The target is the CobE/GbiG C-terminal domain-containing protein from Acetobacter orientalis.

Target sequence: MSVVVGFGWRSGASSATALALLRTVMGHYAVQKLDMLALPDFKQHDRVAQELALCCGMGVVWVTKQSMAVVQPLCLTYSASVAQKVGVASVAEACALVVAGAGGRLYGPRMVQGGVTCALAQGV

Starting minibinder sequence: NPMEEFKKAVKKVAKELIKKYGLNLKIAAMYFEYDYDNGVTLLALELKNLTTGRYADIDFPGTYTVKQLKELFINDVKGFLEEDEKVTKANQ

Predicted structure:
């Protein structure tokens, strides 16, 4: 079984905060190893996205808004402001679910720290 | 201090409107964020739908009056509950 981490973030967030949040989320769900990093493709040129892709030491998959929209019914969190700005209600959860693949499930709702959101999904 | 007063105002509005409309929601978390694009402090309110177990995250700009907080809460919660109901039916 694979474990996928998905992220979303506001302007001004840092990759250091994202990594600290990831450690918190992994501890919360007792997860010791991650297999894939799932990031929103509309952030592909963002400094945080590039730093995470370089720092995490795992395969990165860039997720389209179209793919995120397909998995929204499987998400646990509706973010009103993200829905307005991005057109999908949940980015971190959706990214993780898309990359986890059909039959994948979230470990739980995304967690938030310092303008960063993070979710884990388990693939089949 | 002004930040704690704002937090109390949002909490009061949320509790009053949840009670007024008989909504099966609870406040799960509240935290401050900064919106760098608009240069404004936000208070994020996380609500749990106790019927479905799903969550809403609603952002309240710190510049809002009490009337604006109520309008935003009503509009965003309505959107959440409608979406939550659609998702629940689609998964049946």
């Amino acid at each position: 079984m694979s474990v996928v981490v998905g992220f979303g973030w506001r302007s001004g967030a840092s990759s250091a905060t994202a990594l600290a949040l990831l450690r918190t989320v992994m501890g919360h769900y007792a997860v010791q190893k991650l297999d894939m990093l799932a990031l929103p493709d509309f952030k592909q040129h963002d400094r945080v996205a590039q730093e995470l892709a370089l720092c995490c030491g795992m395969g990165v998959v860039w997720v389209t808004k179209q793919s995120m929209a397909v998995v929204q019914p499987l998400c646990l969190t509706y973010s009103a402001s993200v829905a307005q700005k991005v057109g999908v209600a949940s980015v971190a959860e959706a990214c993780a679910l898309v990359v986890a693949g059909a039959g994948g499930r979230l470990y739980g709702p995304r967690m938030v720290q310092g303008g960063v959101t993070c979710a884990l999904a388990q693939g089949v | 201090n002004p930040m704690e007063e704002f937090k109390k105002a949002v909490k009061k509005v949320a509790k009053e409107l949840i009670k007024k409309y008989g909504l099966n929601l609870k406040i799960a978390a509240m935290y401050f964020e900064y919106d760098y694009d608009n240069g404004v402090t936000l208070l994020a309110l996380e609500l749990k739908n106790l019927t479905t177990g799903r969550y809403a995250d609603i952002d309240f700009p710190g510049t809002y009056t009490v009337k604006q907080l109520k309008e935003l809460f009503i509009n965003d919660v309505k959107g959440f509950l409608e979406e939550d109901e659609k998702v629940t039916k689609a998964n049946q």

All structures and outcomes below are computational predictions, and none has been tested in the lab.

## Candidate 1: R54→I and G79→V

Editing the binder with R54→I and G79→V was expected to reduce affinity sharply. R54, on strand 3, had only grazed target P73, C75 and L76, while G79, on helix 2, lay just within reach of target Y78. The variant could not be placed reliably on the target. Valine may have crowded a spot that had room for glycine, but neither edit was tried alone. The starting design remained the incumbent.

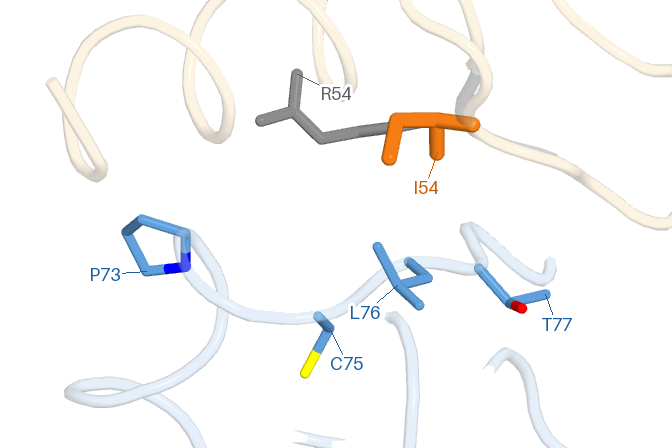
R54→I laid onto the earlier design's pose, with the old side chain in gray, the new one in orange and target P73, C75, L76 and T77 in blue. Each close-up shows one of several predicted models, with close polar atoms joined by dashes; the description keeps to bonds found in a majority of the models.

## Candidate 2: Y55→I and F80→I

Predicted affinity decreased steeply with Y55→I and F80→I. Binder Y55 had paired its backbone with target L76 and Y78 and rested against T77 and P109, while binder F80 leaned on target Y78. No dependable binding mode emerged for the variant. Isoleucine is hydrophobic too, so the broad, flat shape of one or both rings may have been what mattered.

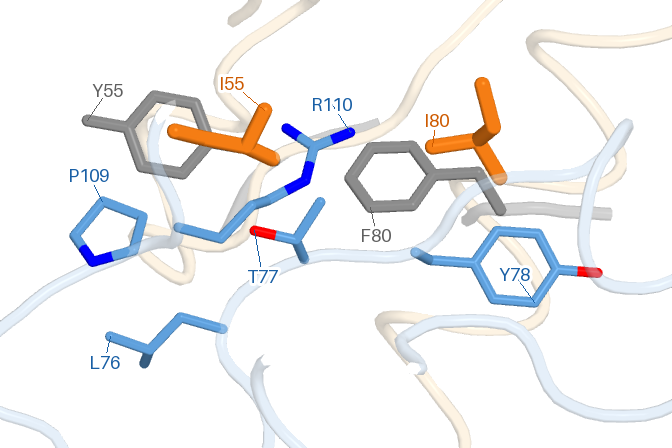
Y55→I and F80→I beside target L76, T77, Y78, P109 and R110.

## Candidate 3: D37→N and V87→L

Together, D37→N and V87→L were predicted to be very harmful. In the binder's loop, N37 kept the hydrogen bond to target S11. On helix 2, L87 still met target P73 and also reached Q72. These contacts do not explain the drop, and the pair was discarded.

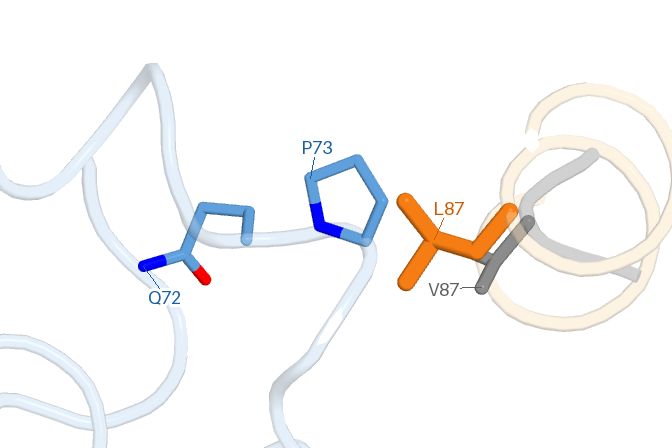
V87→L next to target Q72 and P73.

## Candidate 4: F80→S

On its own, F80→S was predicted to diminish binding greatly. Serine still touched target Y78, but a small polar side chain offers a tyrosine ring much less surface than phenylalanine does, which probably accounts for the loss. Elsewhere, binder R54 gained a hydrogen bond to the backbone of target C75, and binder N91 lost its bond to the backbone of target P73.

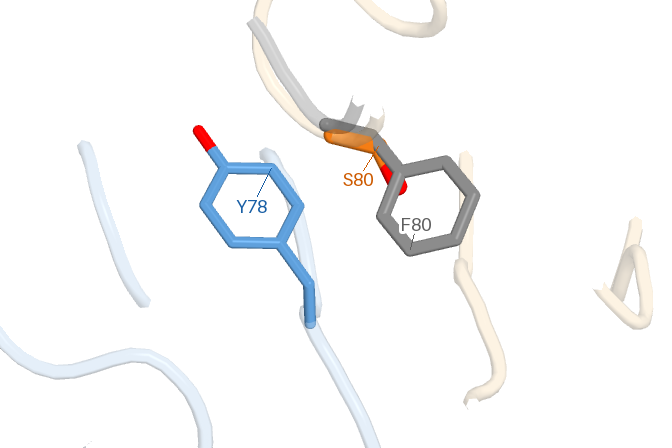
F80→S alongside target Y78.

## Candidate 5: Y55→E

The single edit Y55→E brought a large decrease in predicted affinity, and no convincing complex was modelled. In principle, glutamate can make the same backbone hydrogen bonds to target L76 and Y78 as tyrosine. The likelier problem was the side chain, since a flexible, charged group is a poor substitute for a ring lying against target T77 and P109.

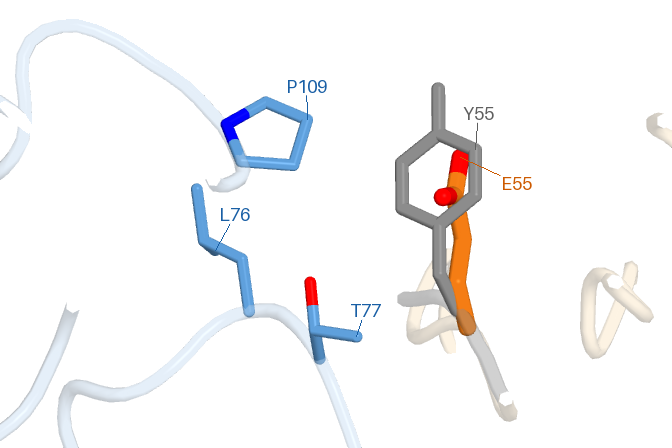
Y55→E with target L76, T77 and P109.

## Candidate 6: D57→V

D57→V was predicted to boost binding substantially, and this candidate became the incumbent. On binder strand 3, valine kept the backbone hydrogen bonds to target Y78 and A80 and the contact with S79, while giving up aspartate's salt bridge to target R110.

Losing a salt bridge can be worthwhile when the charged group has to shed water to make it. An uncharged residue plausibly sat more comfortably where the two strands met, and valine's preference for β-strands may also have steadied the pairing.

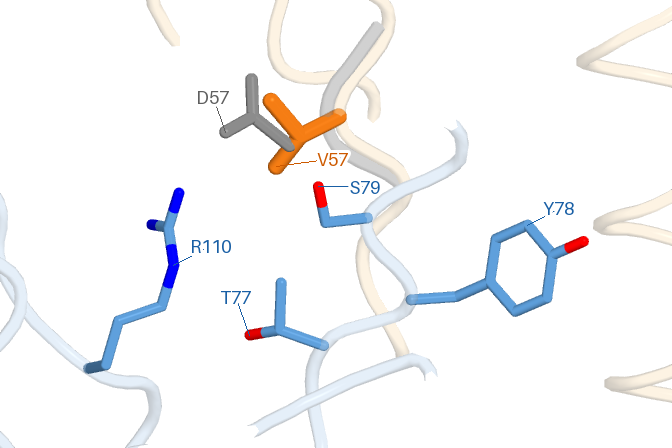
D57→V near target T77, Y78, S79 and R110.

## Candidate 7: Y36→E and N75→S

Added to the V57 incumbent, Y36→E and N75→S left predicted affinity about the same. The binder's loop residue Y36 had covered target S11 and G12, whereas glutamate met only S11. Binder position 75, on helix 2, had no consistent partner before or after. The loop's aromatic ring appeared dispensable, but neither edit was kept.

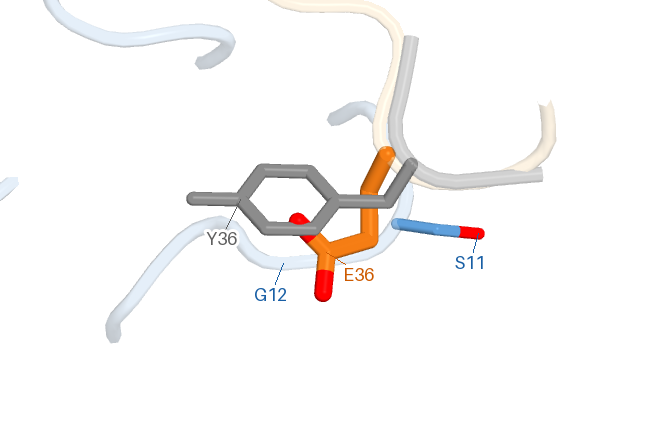
Y36→E beside target S11 and G12.

## Candidate 8: V57→N and E83→Y

The combination of V57→N and E83→Y was predicted to be harmless, with no gain to displace the incumbent. N57 preserved the backbone pairing and the contact with target S79. On helix 2, E83 had touched only target Y78, while tyrosine also reached A89 and hydrogen bonded to the backbone of Q72. Binder Y31 lost a hydrogen bond that it made to target R110 in the incumbent. A gain at 83 could have offset a loss at 57, or both edits could have been neutral.

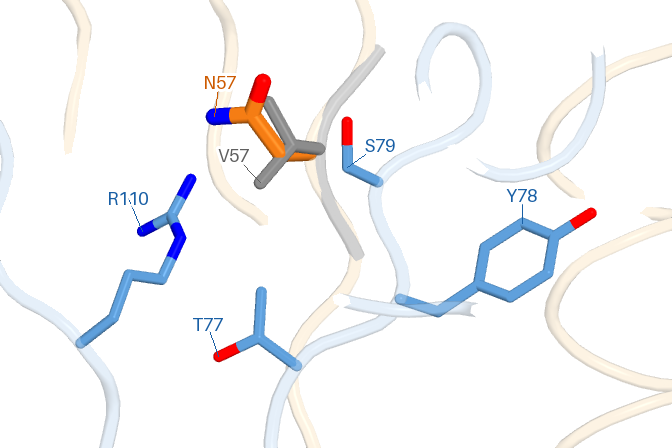
V57→N near target T77, Y78, S79 and R110.

## Candidate 9: D76→W

D76→W was expected to reduce affinity by a wide margin. Both side chains sat against target A80 from binder helix 2. Binder E83 lost its contact with target Y78, although binder D35 picked up a salt bridge to target K85. Such scattered changes suggest that the binder shifted, perhaps because a larger, hydrophobic residue fitted poorly in place of the short aspartate.

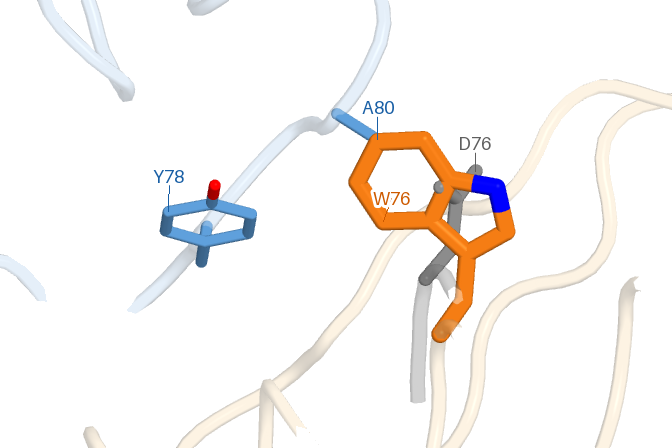
D76→W with target Y78 and A80.

## Candidate 10: K7→R and Y36→E

Predicted affinity held steady with K7→R and Y36→E, and the incumbent stayed. Binder position 7, on helix 1, made no lasting target contact with either residue. E36 touched target S11 and this time hydrogen bonded to the backbone of G12, again suggesting that this loop position did not need a ring.

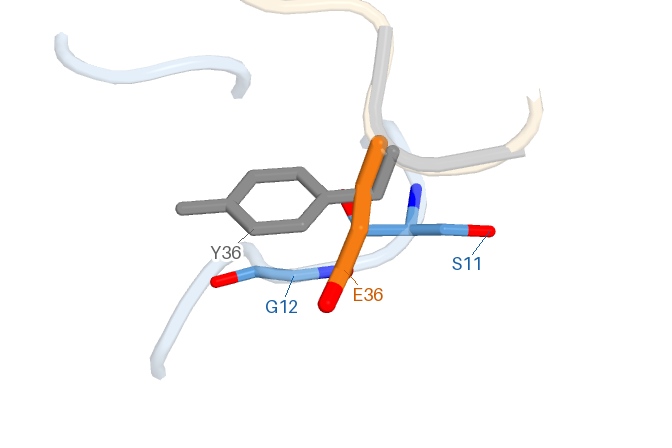
Y36→E next to the target loop residues S11 and G12.

## Candidate 11: N75→K and E83→W

N75→K with E83→W was expected to enhance affinity, and both edits joined V57 in the new incumbent. Where E83 had met only target Y78, tryptophan spread across C75, T77, Y78 and A89 and hydrogen bonded to Q72. Binder K75 merely brushed target Q84, and binder A90 came into contact with target P73.

An indole combines a wide nonpolar face with an NH donor, which suits a largely nonpolar patch with a glutamine beside it. The contacts point toward W83, though its contribution was not separated from that of K75.

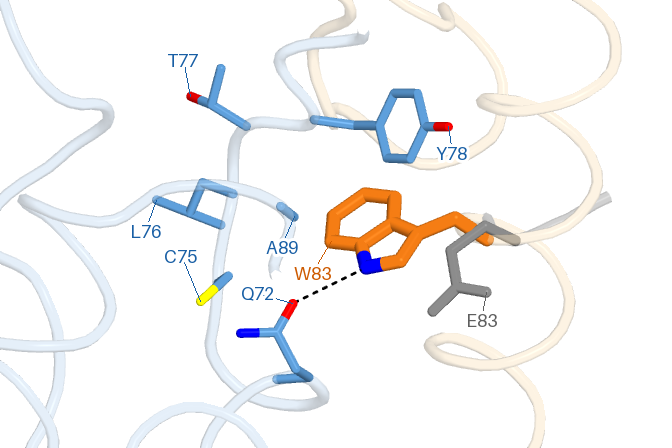
E83→W among target Q72, C75, L76, T77, Y78 and A89.

## Candidate 12: E46→W and D76→L

Against the new incumbent, E46→W and D76→L were predicted to diminish binding severely. On binder strand 2, E46 had formed a salt bridge with target R110, whereas tryptophan only skimmed P109 and R110. Binder Y31 also lost its hydrogen bond to that arginine. L76 stayed against target A80. Either edit could have been responsible, although this was the second poor result involving a hydrophobic replacement for D76.

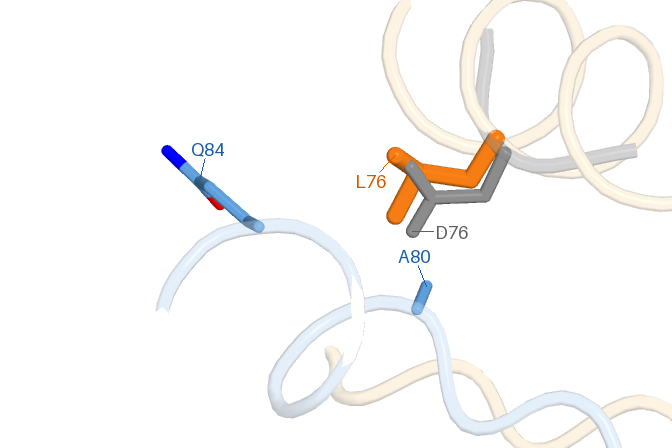
D76→L near target A80 and Q84.

## Candidate 13: A90→M

A90→M was predicted to be neutral and was not carried forward. Near the end of binder helix 2, methionine rested on target P73 just as alanine had, so the longer side chain found no new partner. Binder E33 added some packing against target R10, without evident benefit.

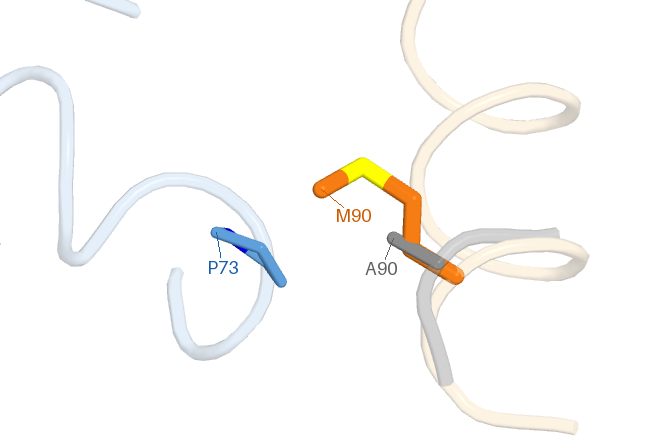
A90→M alongside target P73.

## Candidate 14: E46→K

The charge reversal E46→K made no appreciable difference to predicted affinity, so the incumbent kept E46. Lysine lost the salt bridge to target R110 and found no stable replacement. The hydrogen bond from binder Y31 to R110 and the packing of binder V57 on target S79 also disappeared.

The salt bridge therefore seemed to contribute little. By inference, the drop in candidate 12 owed more to L76 or to the bulk of W46 than to the missing charge pair.

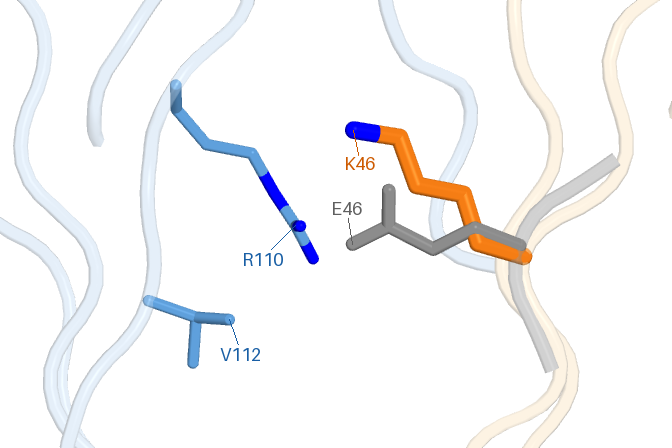
E46→K with target R110 and V112.

## Candidate 15: E33→Y and W83→M

Predicted affinity decreased with E33→Y and W83→M, and both were dropped. On binder strand 1, tyrosine replaced the salt bridge to target R10 with a hydrogen bond and packing. M83 retained only target Y78, giving up Q72, C75, T77 and A89, and binder A90 came away from target P73. This undid much of the contact gained in candidate 11, consistent with a role for the indole, but Y33 may have shared the blame.

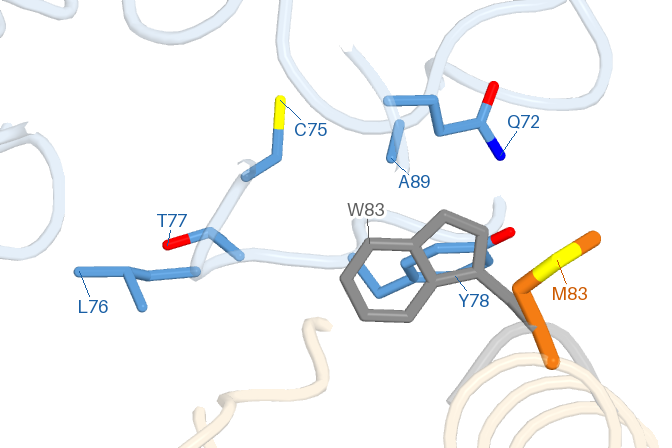
W83→M among target Q72, C75, L76, T77, Y78 and A89.

## Candidate 16: Y36→V

Y36→V was predicted to be harmless but no improvement on the incumbent. Valine kept the contact with target S11 and lost G12, while binder E33 gained packing against target R10. As a lone edit, it gave the clearest sign that the tyrosine was replaceable.

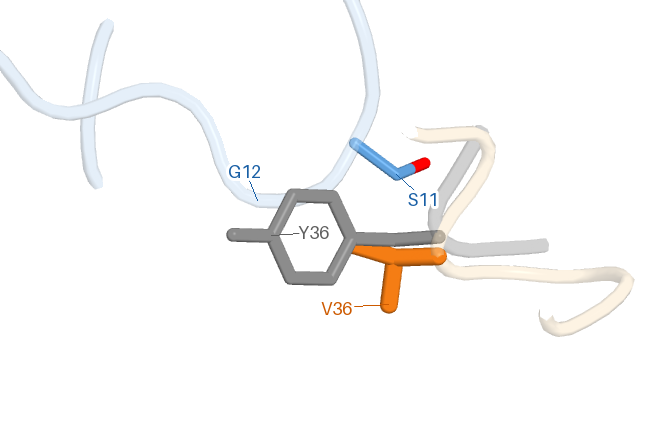
Y36→V beside target S11 and G12.

## The best design and what the predictions favor

Candidate 11 was the best overall. It carried D57→V, N75→K and E83→W, and its predicted affinity was far above that of the starting design.

Final sequence: NPMEEFKKAVKKVAKELIKKYGLNLKIAAMYFEYDYDNGVTLLALELKNLTTGRYAVIDFPGTYTVKQLKELFIKDVKGFLEWDEKVTKANQ

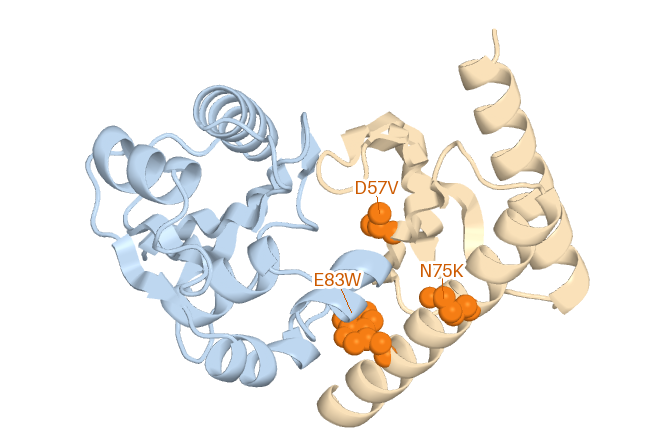
The whole final complex, with the target in pale blue, the binder in pale orange and the side chains from D57→V, N75→K and E83→W as orange spheres.

The predictions favor a binder strand that pairs, backbone to backbone, with target L76, Y78 and A80. Along that strand they favor tyrosine at binder position 55, against target T77 and P109, and an uncharged residue such as valine at binder position 57, even at the cost of a salt bridge. On binder helix 2, they favor F80 against target Y78 and, on the evidence of paired edits, W83 across the patch from target Q72 to Y78 and A89.

Binder V87, A90 and N91 gathered around target P73, binder E33 and D59 formed salt bridges with target R10, and binder D37 hydrogen bonded to target S11, though the need for each contact was not isolated. Binder positions 36 and 90 tolerated substitution, and 46 accepted lysine.

The predictions argue against trading the binder's rings at 55 and 80 for small or charged side chains, and against large hydrophobic residues in place of D76. They also disfavor R54→I with G79→V and D37→N with V87→L, without showing which member of each pair was responsible.